An aspartate on a helix of this bacterial plasmid stabilization protein meets two loops of an antibody Fv at once, forming a salt bridge with one and hydrogen bonds with the backbone of the other.

Target sequence: MTDYRFTSSALTELKQATLHYEEMENGLGGSFLDEVDATVARILADPNAWHPLSPRTRRCRTHRFPFGLPYQIRSTEILITAVMDLRRDPTRWKTLL

Starting Fv: VH: QVQLVQSGAEVKKPGASVKVSCKASGYMFTLKDIHWVRQAPGQGLEWMGYIFPLIDLTKYNEKFRGKATMTSDTSASTAYMELSSLRSDDTAVYYCARYTHHLGAFDYWGQGTTVTVSS VL: DIVMTQSPSTLSASVGDRVTITCKASQDIDTYLAWYQQKPGKAPKLLISDATSLQSGVPSRFSGSGSGTEFTLTISSLQPDDFATYFCQQSYTNPFTFGQGTKLEIK

Numbering runs sequentially along each chain, without an antibody scheme. All structures and outcomes here are computed predictions, not laboratory measurements.

That aspartate is target D34. Together with D37, it makes an acidic patch beside the target's nonpolar L14 and L33, while Y4 and F6 offer aromatic rings from a strand. The starting Fv engages this site through its three heavy chain loops, with no steady contact from the light chain.

## Heavy K59H

What happens when histidine replaces the lysine at heavy 59, in CDR-H2? Computed binding stays about the same, and the starting design remains the running best. The lysine's hydrogen bond to target N26 is lost, and histidine finds no lasting partner. Elsewhere, heavy H102 gains a hydrogen bond to target D34, which may offset the loss.

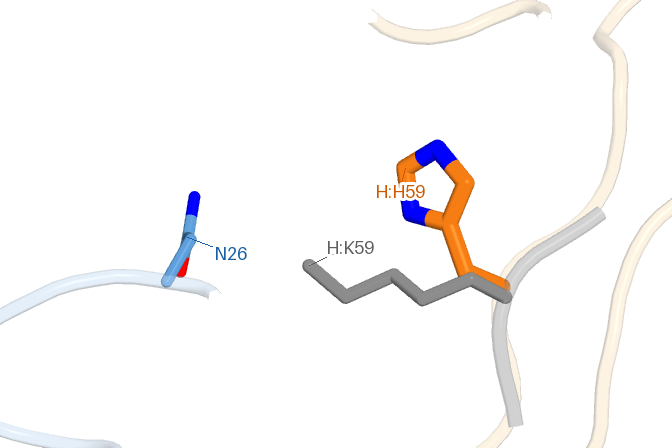
Heavy K59H is shown with the old side chain in gray, the new one in orange and target N26 in blue. The close-ups each come from a single predicted structure, whose polar contacts are dashed; the text goes by what most predictions agree on, which may be fewer bonds.

## Heavy I55E

How does a charged glutamate fare in place of heavy I55, in CDR-H2? Computed binding goes down, so the isoleucine stays. It rests against target T18, L19 and E22, whereas the glutamate design cannot be placed reliably on the target. An acid would plausibly be unwelcome beside a leucine and another acid, but there are no dependable new contacts to confirm this.

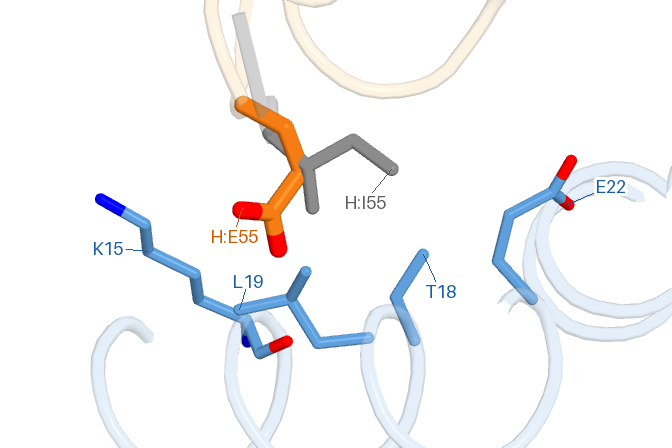
Heavy I55E is laid onto the earlier design's pose, with target K15, T18, L19 and E22.

## Heavy H101Y

What does a tyrosine do in place of heavy H101, in CDR-H3? Computed binding goes up, and this design becomes the running best. Both rings lie against target G27, G30 and S31, and both residues hydrogen-bond to target D34 through their backbone. Tyrosine also presses against D34. Glycines leave the target's backbone exposed, and the larger ring probably covers that surface more fully.

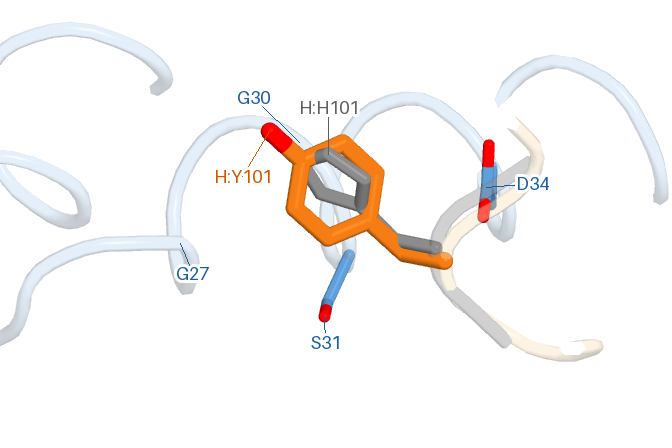
Heavy H101Y appears with target G27, G30, S31 and D34.

## Heavy T30I

Does it matter whether heavy 30, in CDR-H1, is threonine or isoleucine? With isoleucine, computed binding goes up, and the swap is carried forward. Threonine only grazes target L33, while isoleucine brushes both L11 and L33. The contacts remain light, but a wholly nonpolar side chain likely suits these leucines better than one bearing a hydroxyl.

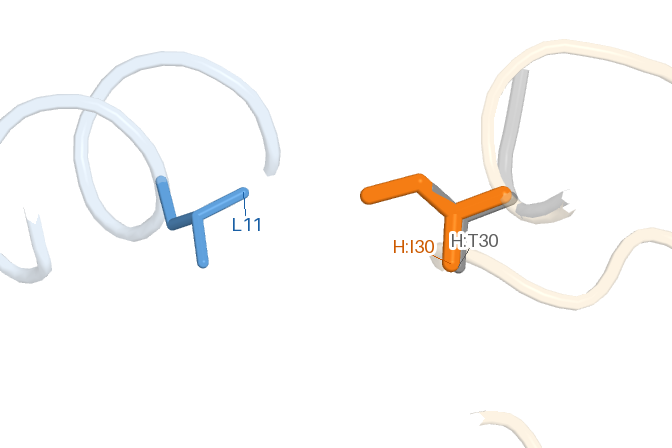
Heavy T30I is drawn beside target L11.

## Heavy Y50N

What follows from shrinking heavy Y50, in CDR-H2, to asparagine? Computed binding goes up, giving a new running best. Tyrosine skims target N26, and asparagine makes no steady contact at all. However, heavy K59 now forms a salt bridge with target E22. The benefit may therefore be indirect, with removal of the ring letting the lysine reach the acid.

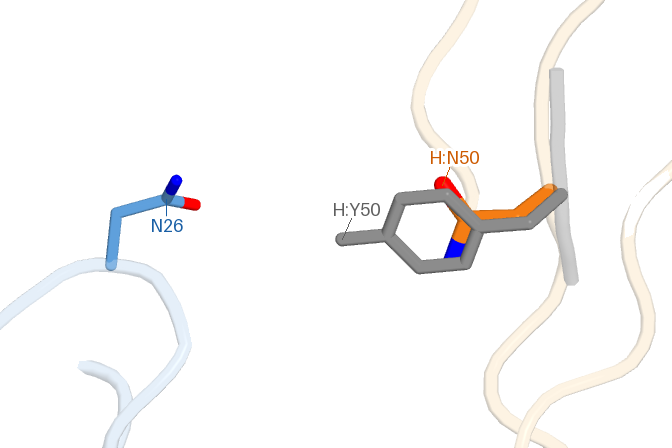
Heavy Y50N is shown near target N26.

## Heavy L31I

How does heavy L31, in CDR-H1, compare with its isomer isoleucine? The swap sends computed binding down, and leucine is kept. In the running best, leucine leans on target D37, while isoleucine touches both L33 and D37. These contacts do not explain the drop, though branching nearer the backbone may fit the loop less comfortably.

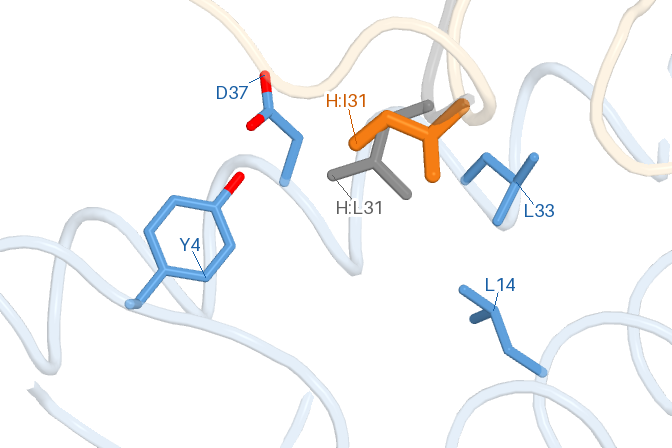
Heavy L31I appears among target Y4, L14, L33 and D37.

## Heavy M28Q

What if heavy M28, in CDR-H1, becomes a polar glutamine? Computed binding goes down, leaving the running best as it is. Methionine lies against target Y4 and F6. Glutamine keeps the Y4 contact and adds a hydrogen bond to that residue's backbone, but loses F6. The new bond apparently cannot make up for nonpolar contact with both aromatic residues.

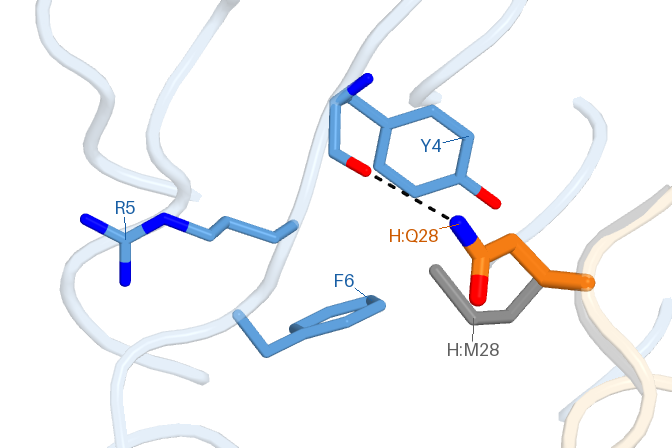
Heavy M28Q is drawn with target Y4, R5 and F6.

## Heavy M28V

And what if heavy M28 becomes a small, nonpolar valine? Here too computed binding goes down, so methionine stays. Valine reaches target Y4 but not F6. Since glutamine loses the same contact, the position seems to need both length and nonpolar character, which methionine combines.

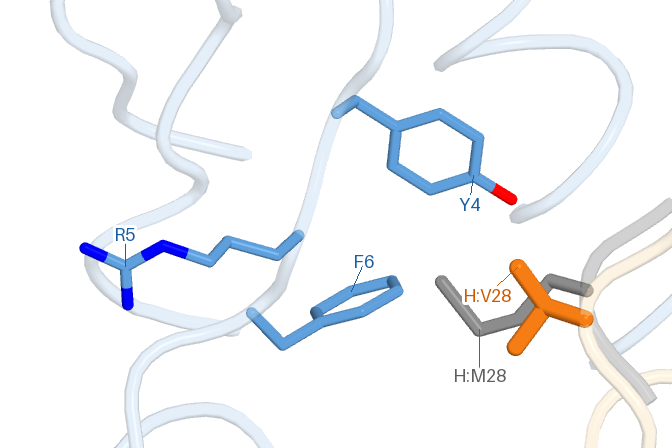
Heavy M28V is shown alongside target Y4, R5 and F6.

## Heavy G26M

What comes of giving heavy G26, in CDR-H1, a methionine side chain? Computed binding is essentially unchanged, and the swap is not adopted. Neither residue holds a contact with the target, so the added nonpolar surface appears to have nothing to settle against.

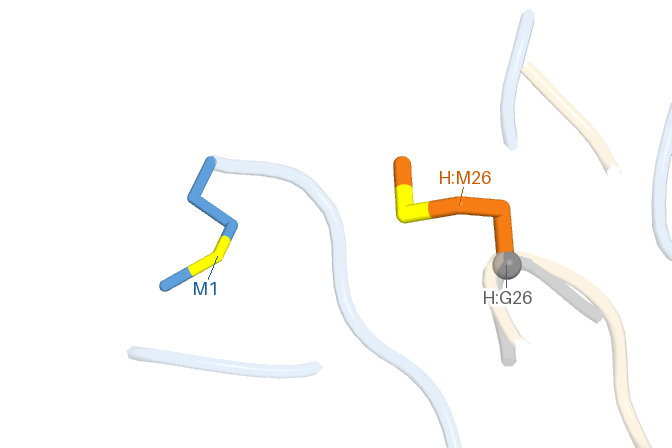
Heavy G26M appears with target M1.

## Heavy G26K

How does a positively charged lysine do in place of heavy G26? Computed binding holds about level, and glycine remains. Like glycine, lysine has no regular partner on the target. The site has several acidic residues, but a charge placed here seems unable to use them.

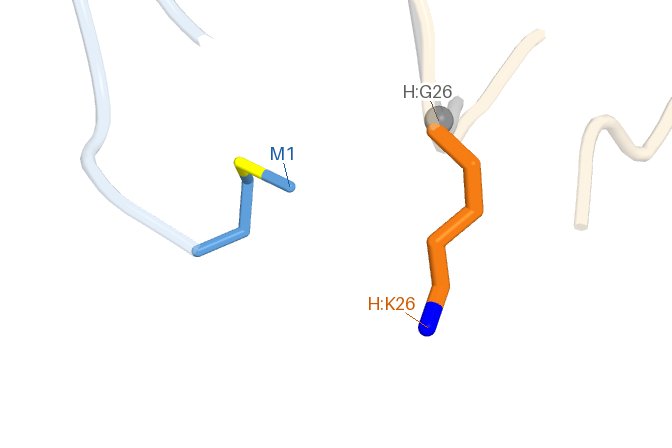
Heavy G26K is drawn with target M1.

## Heavy I55Y

What is the effect of an aromatic tyrosine at heavy I55, in CDR-H2? Computed binding goes down sharply, and isoleucine keeps its place. Both side chains sit against target T18 and L19, so the contacts alone do not account for so large a fall. The ring may be too bulky for this spot on the helix. Taken with the glutamate design, this suggests a preference for a compact, nonpolar residue.

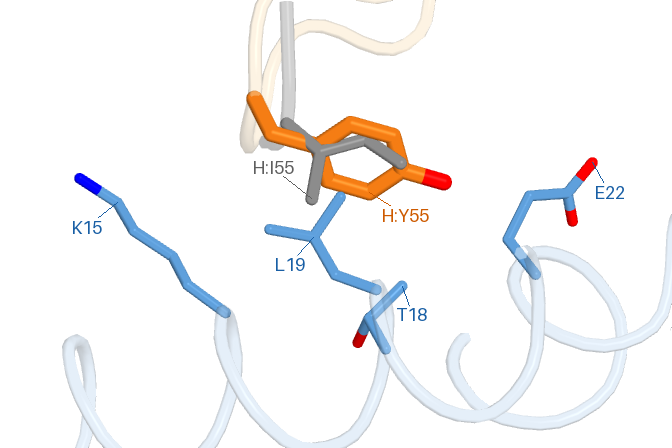
Heavy I55Y is shown with target K15, T18, L19 and E22.

## Heavy I30F

What changes when heavy I30, in CDR-H1, grows into phenylalanine? Computed binding hardly moves, so the running best retains isoleucine. Glancing contacts with target L11, L14 and L33 give way to firmer ones with F6, L11 and L14. Nonpolar character may be what counts here, with extra bulk bringing no net gain.

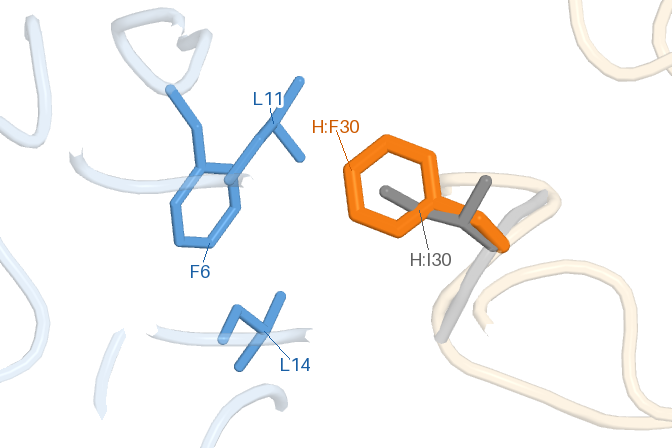
Heavy I30F appears beside target F6, L11 and L14.

## Heavy G26V

How does the design respond to a branched valine at heavy G26, in CDR-H1? Computed binding is much as before, and glycine is retained. Neither residue engages the target steadily. Elsewhere, heavy L31 picks up contact with target F6 and heavy K59 settles against target E22, while heavy H102 loses a hydrogen bond to target D34. These shifts may roughly cancel.

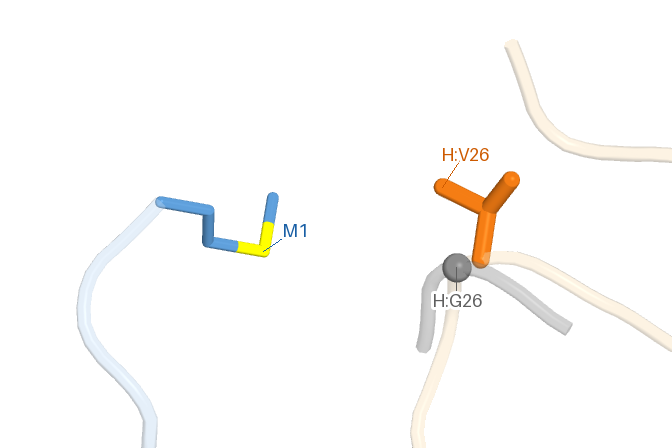
Heavy G26V is shown with target M1.

## Heavy K32H

What happens if heavy K32, in CDR-H1, gives way to histidine? Computed binding goes down, and the lysine stays. It forms salt bridges with target D34 and D37 and also lies against D37, whereas histidine manages only a hydrogen bond to D37. Being shorter and mostly uncharged at neutral pH, histidine is probably a poorer match for the paired acids.

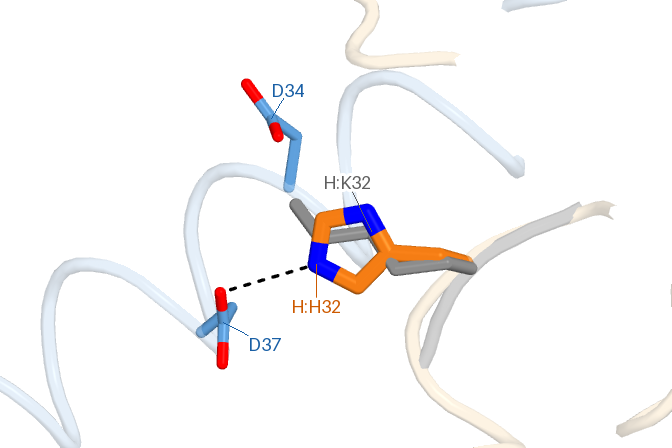
Heavy K32H is drawn with target D34 and D37.

## Heavy L31F

Where does a phenylalanine at heavy L31, in CDR-H1, leave the design? Computed binding goes down, so the swap is set aside. Leucine's contact is with target D37, while the ring spreads across Y4, F6, L33, V36 and D37. The wider contact does not explain the result. Because isoleucine also does worse, leucine's particular shape may matter more than how much it touches.

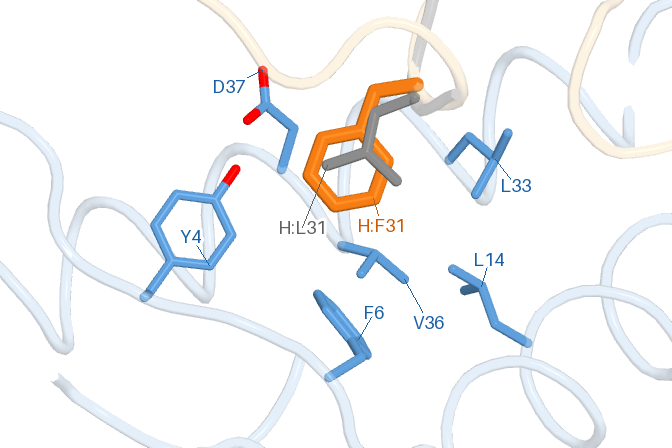
Heavy L31F appears among target Y4, F6, L14, L33, V36 and D37.

## Heavy F52M

What does a flexible methionine do in place of heavy F52, in CDR-H2? Computed binding goes up, and this design becomes the running best. Phenylalanine rests on target G29 and G30, while methionine lightly brushes T18, E22, G29, G30 and L33. A pliable chain may follow the helical surface more easily than a rigid ring, although such faint contacts leave the reason uncertain.

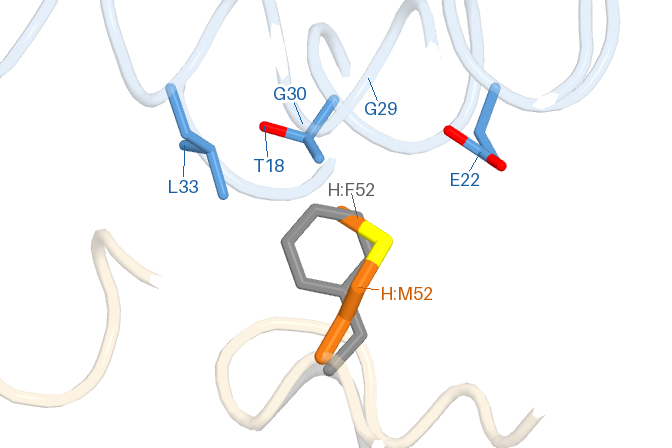
Heavy F52M is shown with target T18, E22, G29, G30 and L33.

## What the target wants

The best design overall carries heavy T30I, Y50N, F52M and H101Y. Its computed binding is far above that of the start, and its interface is predicted with confidence.

Its sequence is: VH: QVQLVQSGAEVKKPGASVKVSCKASGYMFILKDIHWVRQAPGQGLEWMGNIMPLIDLTKYNEKFRGKATMTSDTSASTAYMELSSLRSDDTAVYYCARYTYHLGAFDYWGQGTTVTVSS VL: DIVMTQSPSTLSASVGDRVTITCKASQDIDTYLAWYQQKPGKAPKLLISDATSLQSGVPSRFSGSGSGTEFTLTISSLQPDDFATYFCQQSYTNPFTFGQGTKLEIK

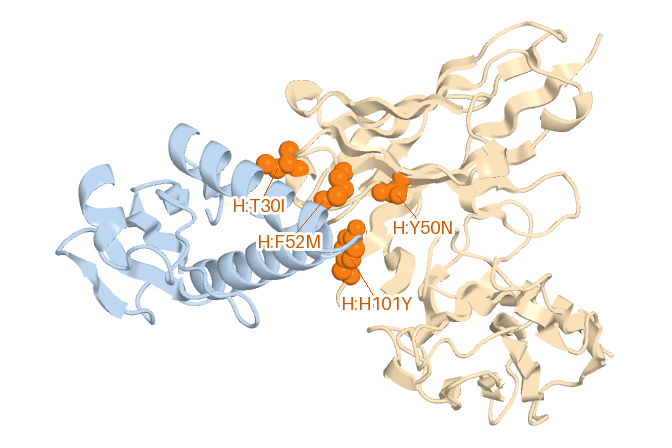
The whole final complex is shown with the target in pale blue, the binder in pale orange and the side chains that differ from the start as orange spheres.

At the acidic patch, the predictions favor a lysine at heavy 32 that bridges target D34 and D37, with heavy H102 also hydrogen-bonding to D34. They favor tyrosine at heavy 101, over the target's glycine-rich stretch, and a long, nonpolar methionine at heavy 28, reaching both target Y4 and F6.

Along the helices, the preference is for nonpolar side chains of moderate size: leucine at heavy 31, methionine at heavy 52 and isoleucine at heavy 55. At heavy 30, isoleucine and phenylalanine do about equally well. Heavy L54 and L57 also line the interface, though no swap tests them. Asparagine is favored over tyrosine at heavy 50, perhaps because it lets heavy K59 pair with target E22.

The predictions argue against glutamate or tyrosine at heavy 55, isoleucine or phenylalanine at heavy 31, histidine at heavy 32, and a short or polar residue at heavy 28. The swaps at heavy 26 make little difference. Across this site, a side chain's shape and chemistry appear to matter more for computed binding than how many target residues it touches.